# Designing a minibinder against HypC

Our target was the bacterial hydrogenase assembly protein HypC.

Target sequence: MCLAIPARILERKDDLAIVELEGVKRECSLQLLPEACAGDWVILHAGFAIERLDEESAMETLNLLSSVFEAETSKNES

Starting binder sequence: SPEERRKRAVFNMVERFVRSFIRIFHKMKREDYGEAMRMKPTIVGMAEEILENMRDFIKPEHYRYVKRMIERRFNQ

Predicted structure:
């Protein structure tokens, strides 16, 4: 269901963060990655940030996921 | 081949994410044992969900490797 998708942290308040994923704002928890700050790229999964990464790594991850899901979505749906 | 390279890249990504969950759990356990134990089922569930979502995009042997890692590393 949820993908491990890169997003950028826009702001945080305690353990709650607003992130941006492809221009869309989402809420996520930083309970598992409390050191993350605004401006960081993170991997989101199931509403949690789990890993910080640099922008290049974030783009590589997005590209890989896109290629995987394009190969499957033409045939597979829920 | 391109397909084998893609499967390898997916495996590397999945392994990295699962190892991040393991690292997070053990760090949390050292800093706040009670919270770590309360969160353990959630963290394990997320690692398992990543693996299962990617199962069809990696070799069966790589799936079993990561599955065993989850089972072993979160119980230590």
């Amino acid at each position: 269901m949820c993908l491990a998708i890169p997003a950028r942290i826009l702001e945080r308040k305690d353990d709650l963060a607003i992130v941006e994923l492809e221009g869309v704002k989402r809420e996520c928890s930083l309970q598992l990655l409390p050191e993350a700050c605004a401006g960081d790229w993170v991997i989101l999964h199931a509403g949690f940030a789990i890993e910080r990464l640099d922008e290049e790594s974030a783009m590589e991850t997005l590209n890989l996921l896109s290629s995987v899901f394009e190969a499957e979505t033409s045939k597979n749906e829920s | 081949s391109p397909e084998e390279r893609r499967k390898r890249a997916v495996f590397n990504m999945v392994e990295r994410f699962v190892r991040s969950f393991i690292r997070i759990f053990h760090k949390m356990k050292r800093e706040d044992y009670g919270e770590a134990m309360r969160m353990k089922p959630t963290i394990v569930g997320m690692a398992e969900e990543i693996l299962e979502n990617m199962r069809d995009f990696i070799k069966p042997e790589h799936y079993r490797y990561v599955k065993r890692m989850i089972e072993r590393r979160f119980n230590q």

Every structure and outcome here was computed, with predictions rather than laboratory measurements deciding each comparison.

## Trial 1: I24M

We began with I24M, a predicted regression from the running best, then still the starting design. In the binder's first helix, Ile24 had rested against the target's Leu32 and Ile50. With methionine, the binder could not be placed reliably, perhaps because this hydrophobic patch preferred a compact, branched side chain. Isoleucine stayed.

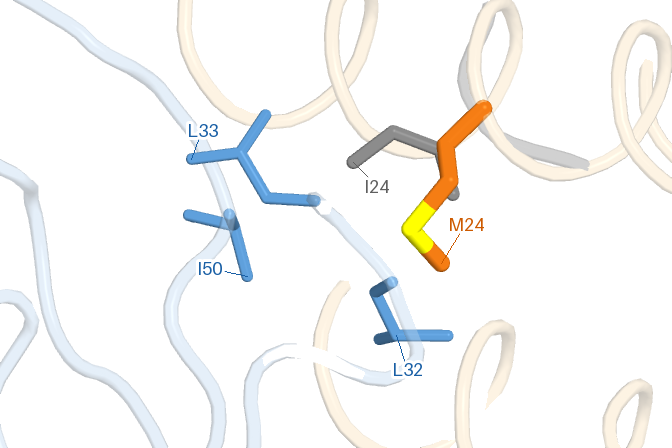
I24M laid onto the earlier design's pose, with the old side chain gray, the new one orange, and target Leu32, Leu33 and Ile50 blue. Throughout, dashed lines are the polar contacts of just the one model drawn; a bond that most other predictions lack is treated as absent in the text.

## Trial 2: E49T

The E49T variant was predicted to bind less tightly than the running best and was dropped. Glu49, in the binder's second helix, had touched and hydrogen-bonded to target His45. Threonine gave no dependable model of the complex, so we could only infer that the missing carboxylate mattered.

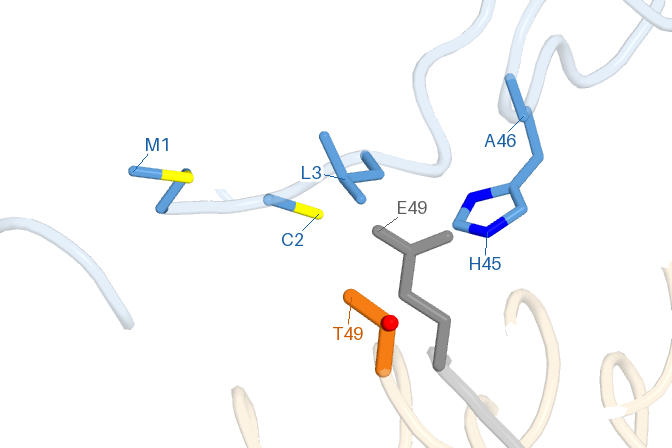
E49T, shown with target residues including His45 and Ala46.

## Trial 3: M46L

M46L against the running best was a predicted tie. On the binder's second helix, leucine preserved methionine's packing against target His45 and Phe48, and the backbone hydrogen bond to His45. Contact with target Ala46 disappeared, apparently at little cost. As with any tie, the running best stood.

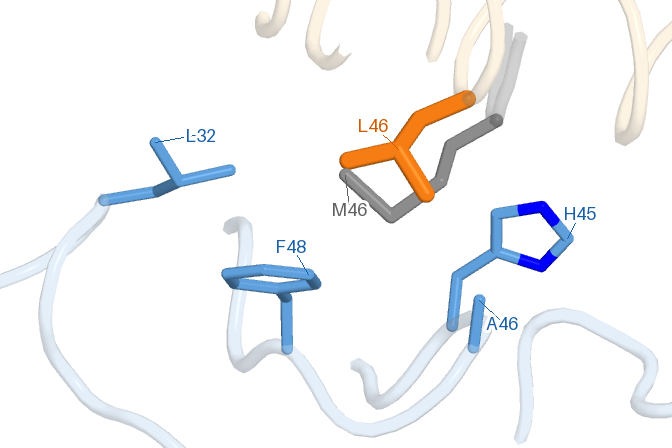
M46L among target Leu32, His45, Ala46 and Phe48.

## Trial 4: E49D

E49D brought no predicted change from the running best. Aspartate, though shorter than glutamate, retained both the hydrogen bond and the packing with target His45. Set beside threonine, this suggested that the acidic group mattered more than its exact reach.

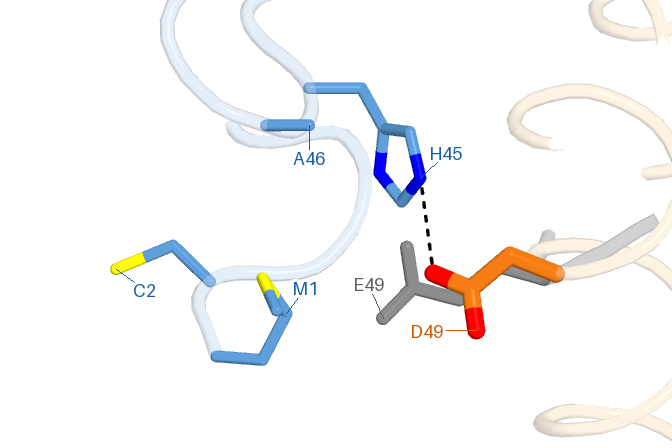
E49D with target Met1, Cys2, His45 and Ala46.

## Trial 5: R16Q

The R16Q variant was expected to bind about as tightly as the running best. Arg16, on the binder's first helix, had formed a salt bridge with target Glu51 and a hydrogen bond to target Thr61. Glutamine gave those up, but still lay against Glu51 and hydrogen-bonded to it, which may have compensated.

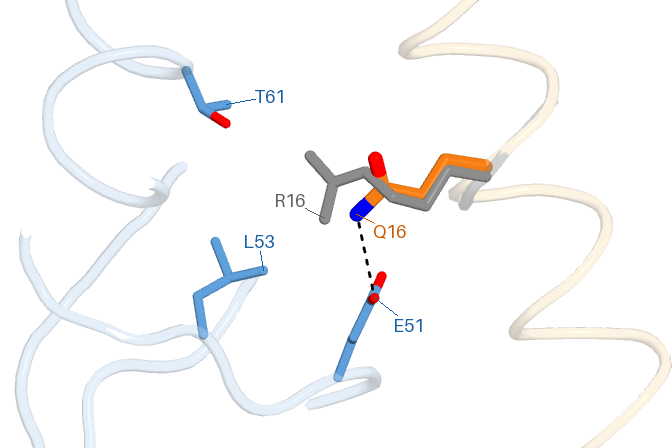
R16Q beside target Glu51, Leu53 and Thr61.

## Trial 6: E49M

With E49M, the predicted advantage went to the running best. Methionine offered length, but nothing like glutamate's polar tip for target His45, and no trustworthy bound arrangement emerged. That again pointed toward the carboxylate, and glutamate remained.

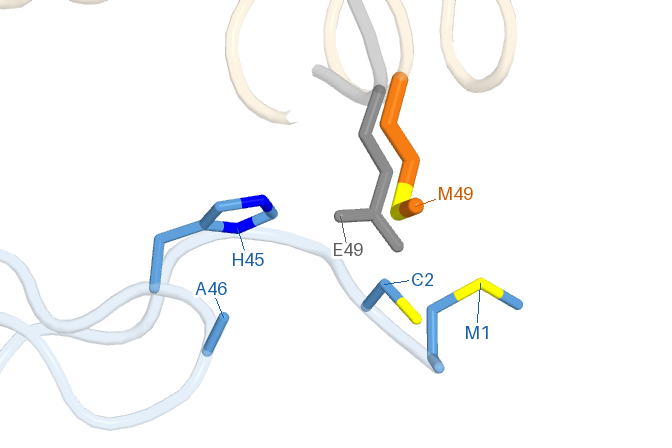
E49M with target Met1, Cys2, His45 and Ala46.

## Trial 7: N53E

Next came N53E, with no computed change from the running best. Asn53, in the binder's second helix, had only grazed target Met1 and Cys2. The longer glutamate reached target Leu3, but that contact brought no evident benefit.

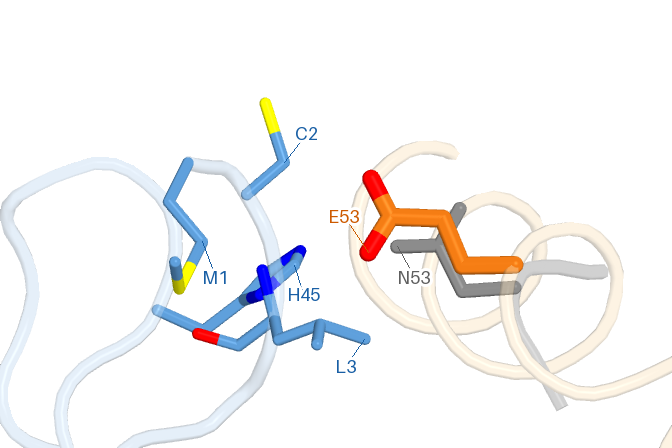
N53E near target Met1, Cys2, Leu3 and His45.

## Trial 8: I50T

The I50T variant was modelled as binding about as well as the running best. The binder's Ile50, on its second helix, had leaned on target His45, which the smaller threonine scarcely reached. Meanwhile, binder Met54 picked up contact with target Val68, possibly offsetting the loss.

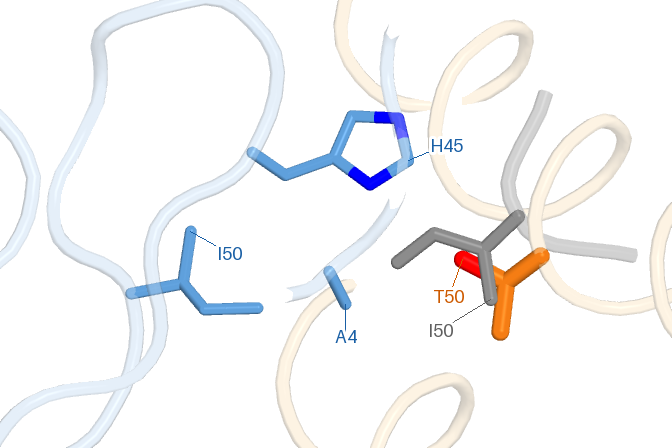
The binder's I50T with the target's Ala4, His45 and Ile50.

## Trial 9: K27R

In K27R versus the running best, predicted binding favored the variant. Lys27, on the binder's first helix, had made no consistent contact with the target. Arginine hydrogen-bonded to the backbone of target Leu32, and binder Met28 settled against that same leucine. Arginine's longer reach and broad, hydrogen-donating tip plausibly made the difference. K27R was carried forward.

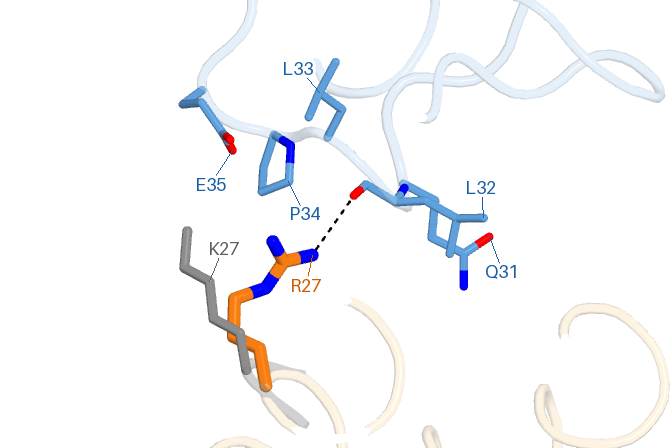
K27R alongside the target stretch from Gln31 to Glu35.

## Trial 10: F21R

F21R was a predicted step back from the running best and was discarded. Phe21, on the binder's first helix, had pressed against target Ile50. Arginine kept that contact and added a hydrogen bond to target His45, while binder Met46 also reached target Ile50. So why the setback? The contacts alone did not explain it, though placing a charge in hydrophobic surroundings may have been costly.

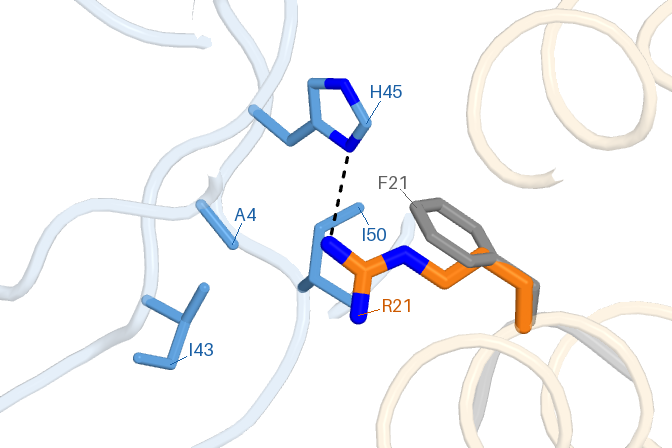
F21R among target Ala4, Ile43, His45 and Ile50.

## Trial 11: R27F

The R27F variant was predicted to bind far less tightly than the running best. Phenylalanine's ring could not donate the hydrogen bond that arginine had made to the backbone of target Leu32, and the binder's placement became uncertain. This supported the idea that the position needed a well-placed donor, and Arg27 stayed.

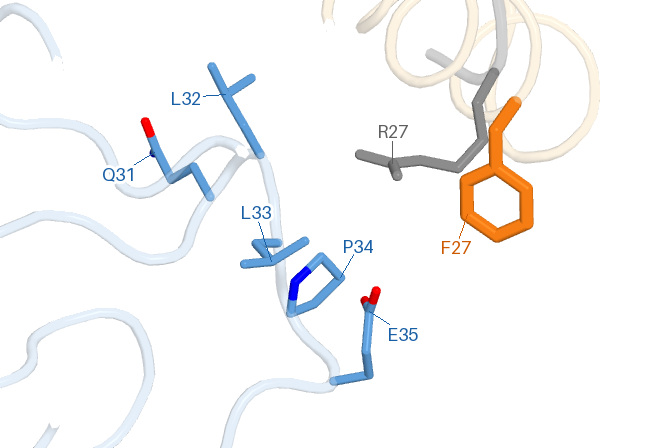
R27F alongside target Gln31, Leu32, Leu33, Pro34 and Glu35.

## Trial 12: N53D

N53D and the running best came out level in predicted binding. By now, binder Asn53 already touched target Leu3, and aspartate did the same. With both acids tolerated, this position seemed indifferent to negative charge, and asparagine remained.

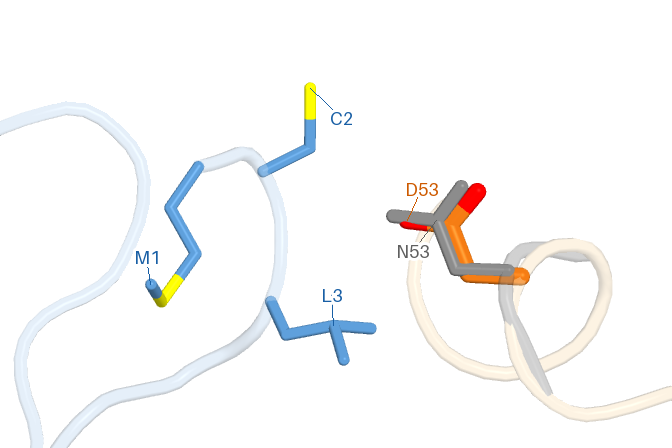
N53D near target Met1, Cys2 and Leu3.

## Trial 13: R16H

R16H was a computed regression from the running best, so arginine was retained. Histidine touched and hydrogen-bonded to target Glu51, but lost the salt bridge and the bond to target Thr61. New contacts from binder Phe21 and Met46 to target His45 did not rescue it. Recall that glutamine made a similar trade in an earlier background and tied. Perhaps a flexible chain fitted here more easily than a rigid ring.

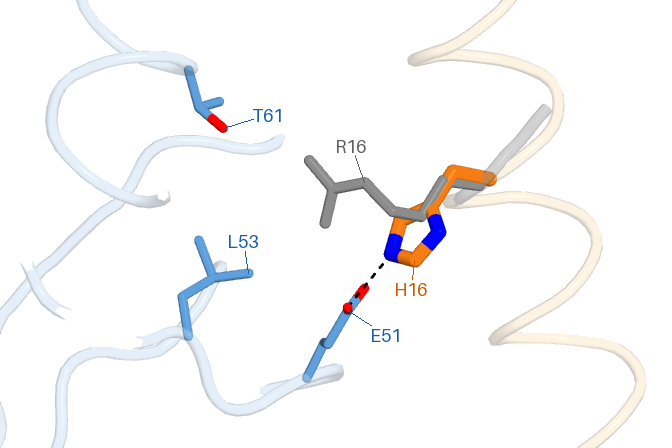
R16H beside target Glu51, Leu53 and Thr61.

## Trial 14: S20L

The S20L variant was expected to bind much more weakly than the running best and was set aside. Ser20, in the binder's first helix, had lightly brushed target Ile50 and Glu51. Leucine packed against both, and binder Phe21 gained contact with target His45. Despite the extra packing, a bulky, nonpolar group may have crowded the site or shielded the target's glutamate from water.

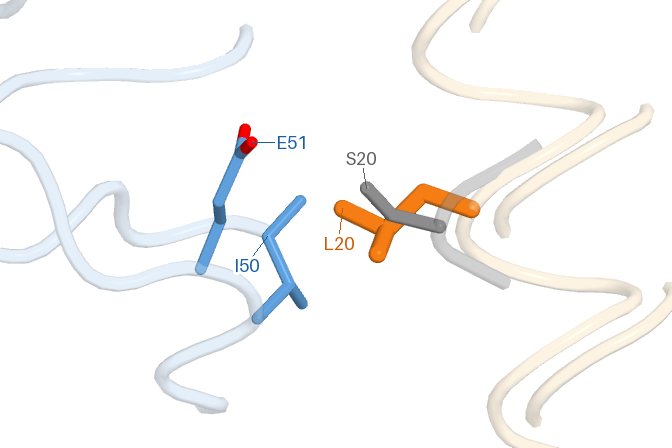
S20L with target Ile50 and Glu51.

## Trial 15: F17H

For F17H against the running best, the predicted advantage lay with the variant, and it was carried forward. On the binder's first helix, histidine preserved phenylalanine's packing against target Ala4 and Ile43. Elsewhere, binder Ile50 met target Ala4, and binder Asn53 hydrogen-bonded to the backbone of target Cys2. The smaller, more polar ring may have let the surfaces settle together.

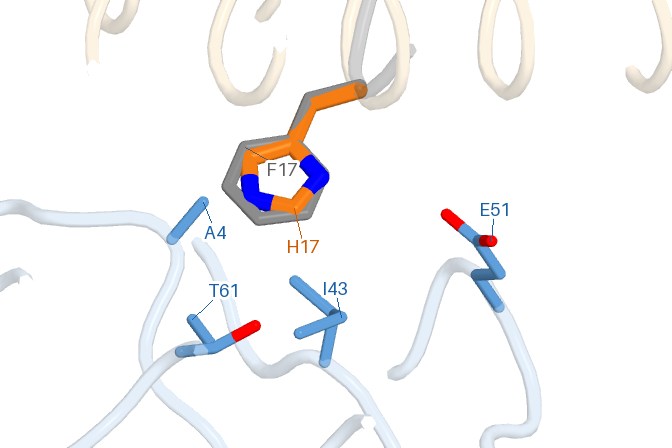
F17H among target Ala4, Ile43, Glu51 and Thr61.

## Trial 16: F21L

F21L was a large predicted improvement on the running best and was kept. Phenylalanine had touched target His45 and Ile50, whereas leucine touched only the latter. Binder Met13 gained contact with target Thr61, and binder Met46 with target Ile50, while binder Met54 left target Leu3. Binder Ser20 traded a hydrogen bond to target Glu51 for one to the backbone of target Ile50. One reading was that a smaller side chain, still hydrophobic, let its neighbors fit better.

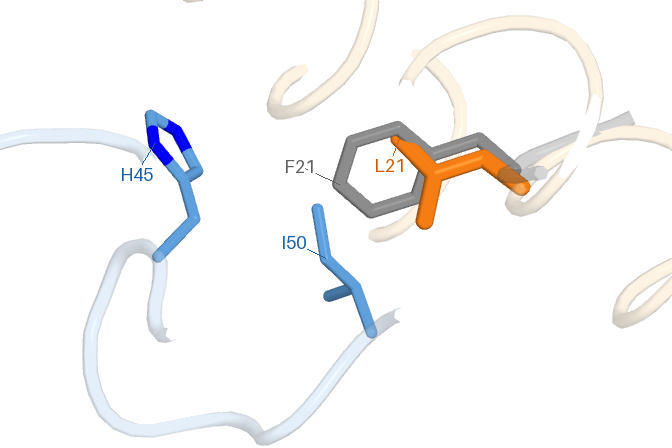
F21L with target His45 and Ile50.

## What this target wants from a binder

The best design overall combined K27R, F17H and F21L. It was predicted to bind far better than the start, with a confidently modelled interface.

Final binder sequence: SPEERRKRAVFNMVERHVRSLIRIFHRMKREDYGEAMRMKPTIVGMAEEILENMRDFIKPEHYRYVKRMIERRFNQ

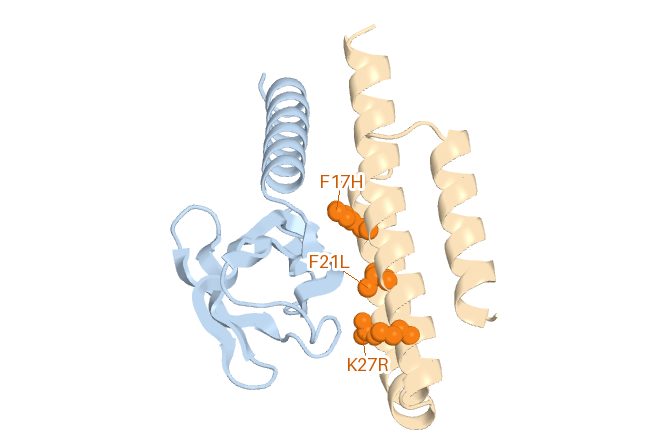
The whole final complex, with the target pale blue, the binder pale orange, and the side chains changed by F17H, F21L and K27R as orange spheres.

So what did the predictions favor? Along the binder's first helix, they favored a hydrophobic face, with Ala9, Val10 and Met13 against target Leu64, and Leu21, Ile24 and Met28 over the patch formed by target Leu32 and Ile50. Polar side chains complemented it. Binder Arg16 and His17 engaged target Glu51, and the binder's small Ser20 bonded to the target's backbone. Binder Arg27 did too, adding a salt bridge to target Glu35.

On the binder's second helix, they favored an acid at position 49, facing target His45, and accepted methionine or leucine at 46, against target Phe48. Binder positions 50 and 53 tolerated the substitutions tried.

The predictions argued against leucine at binder position 20, arginine at 21, histidine at 16, methionine at 24, phenylalanine at 27, and removing the acid at 49. Fitting a side chain's size and polarity to its surroundings appeared to matter more than simply adding contacts.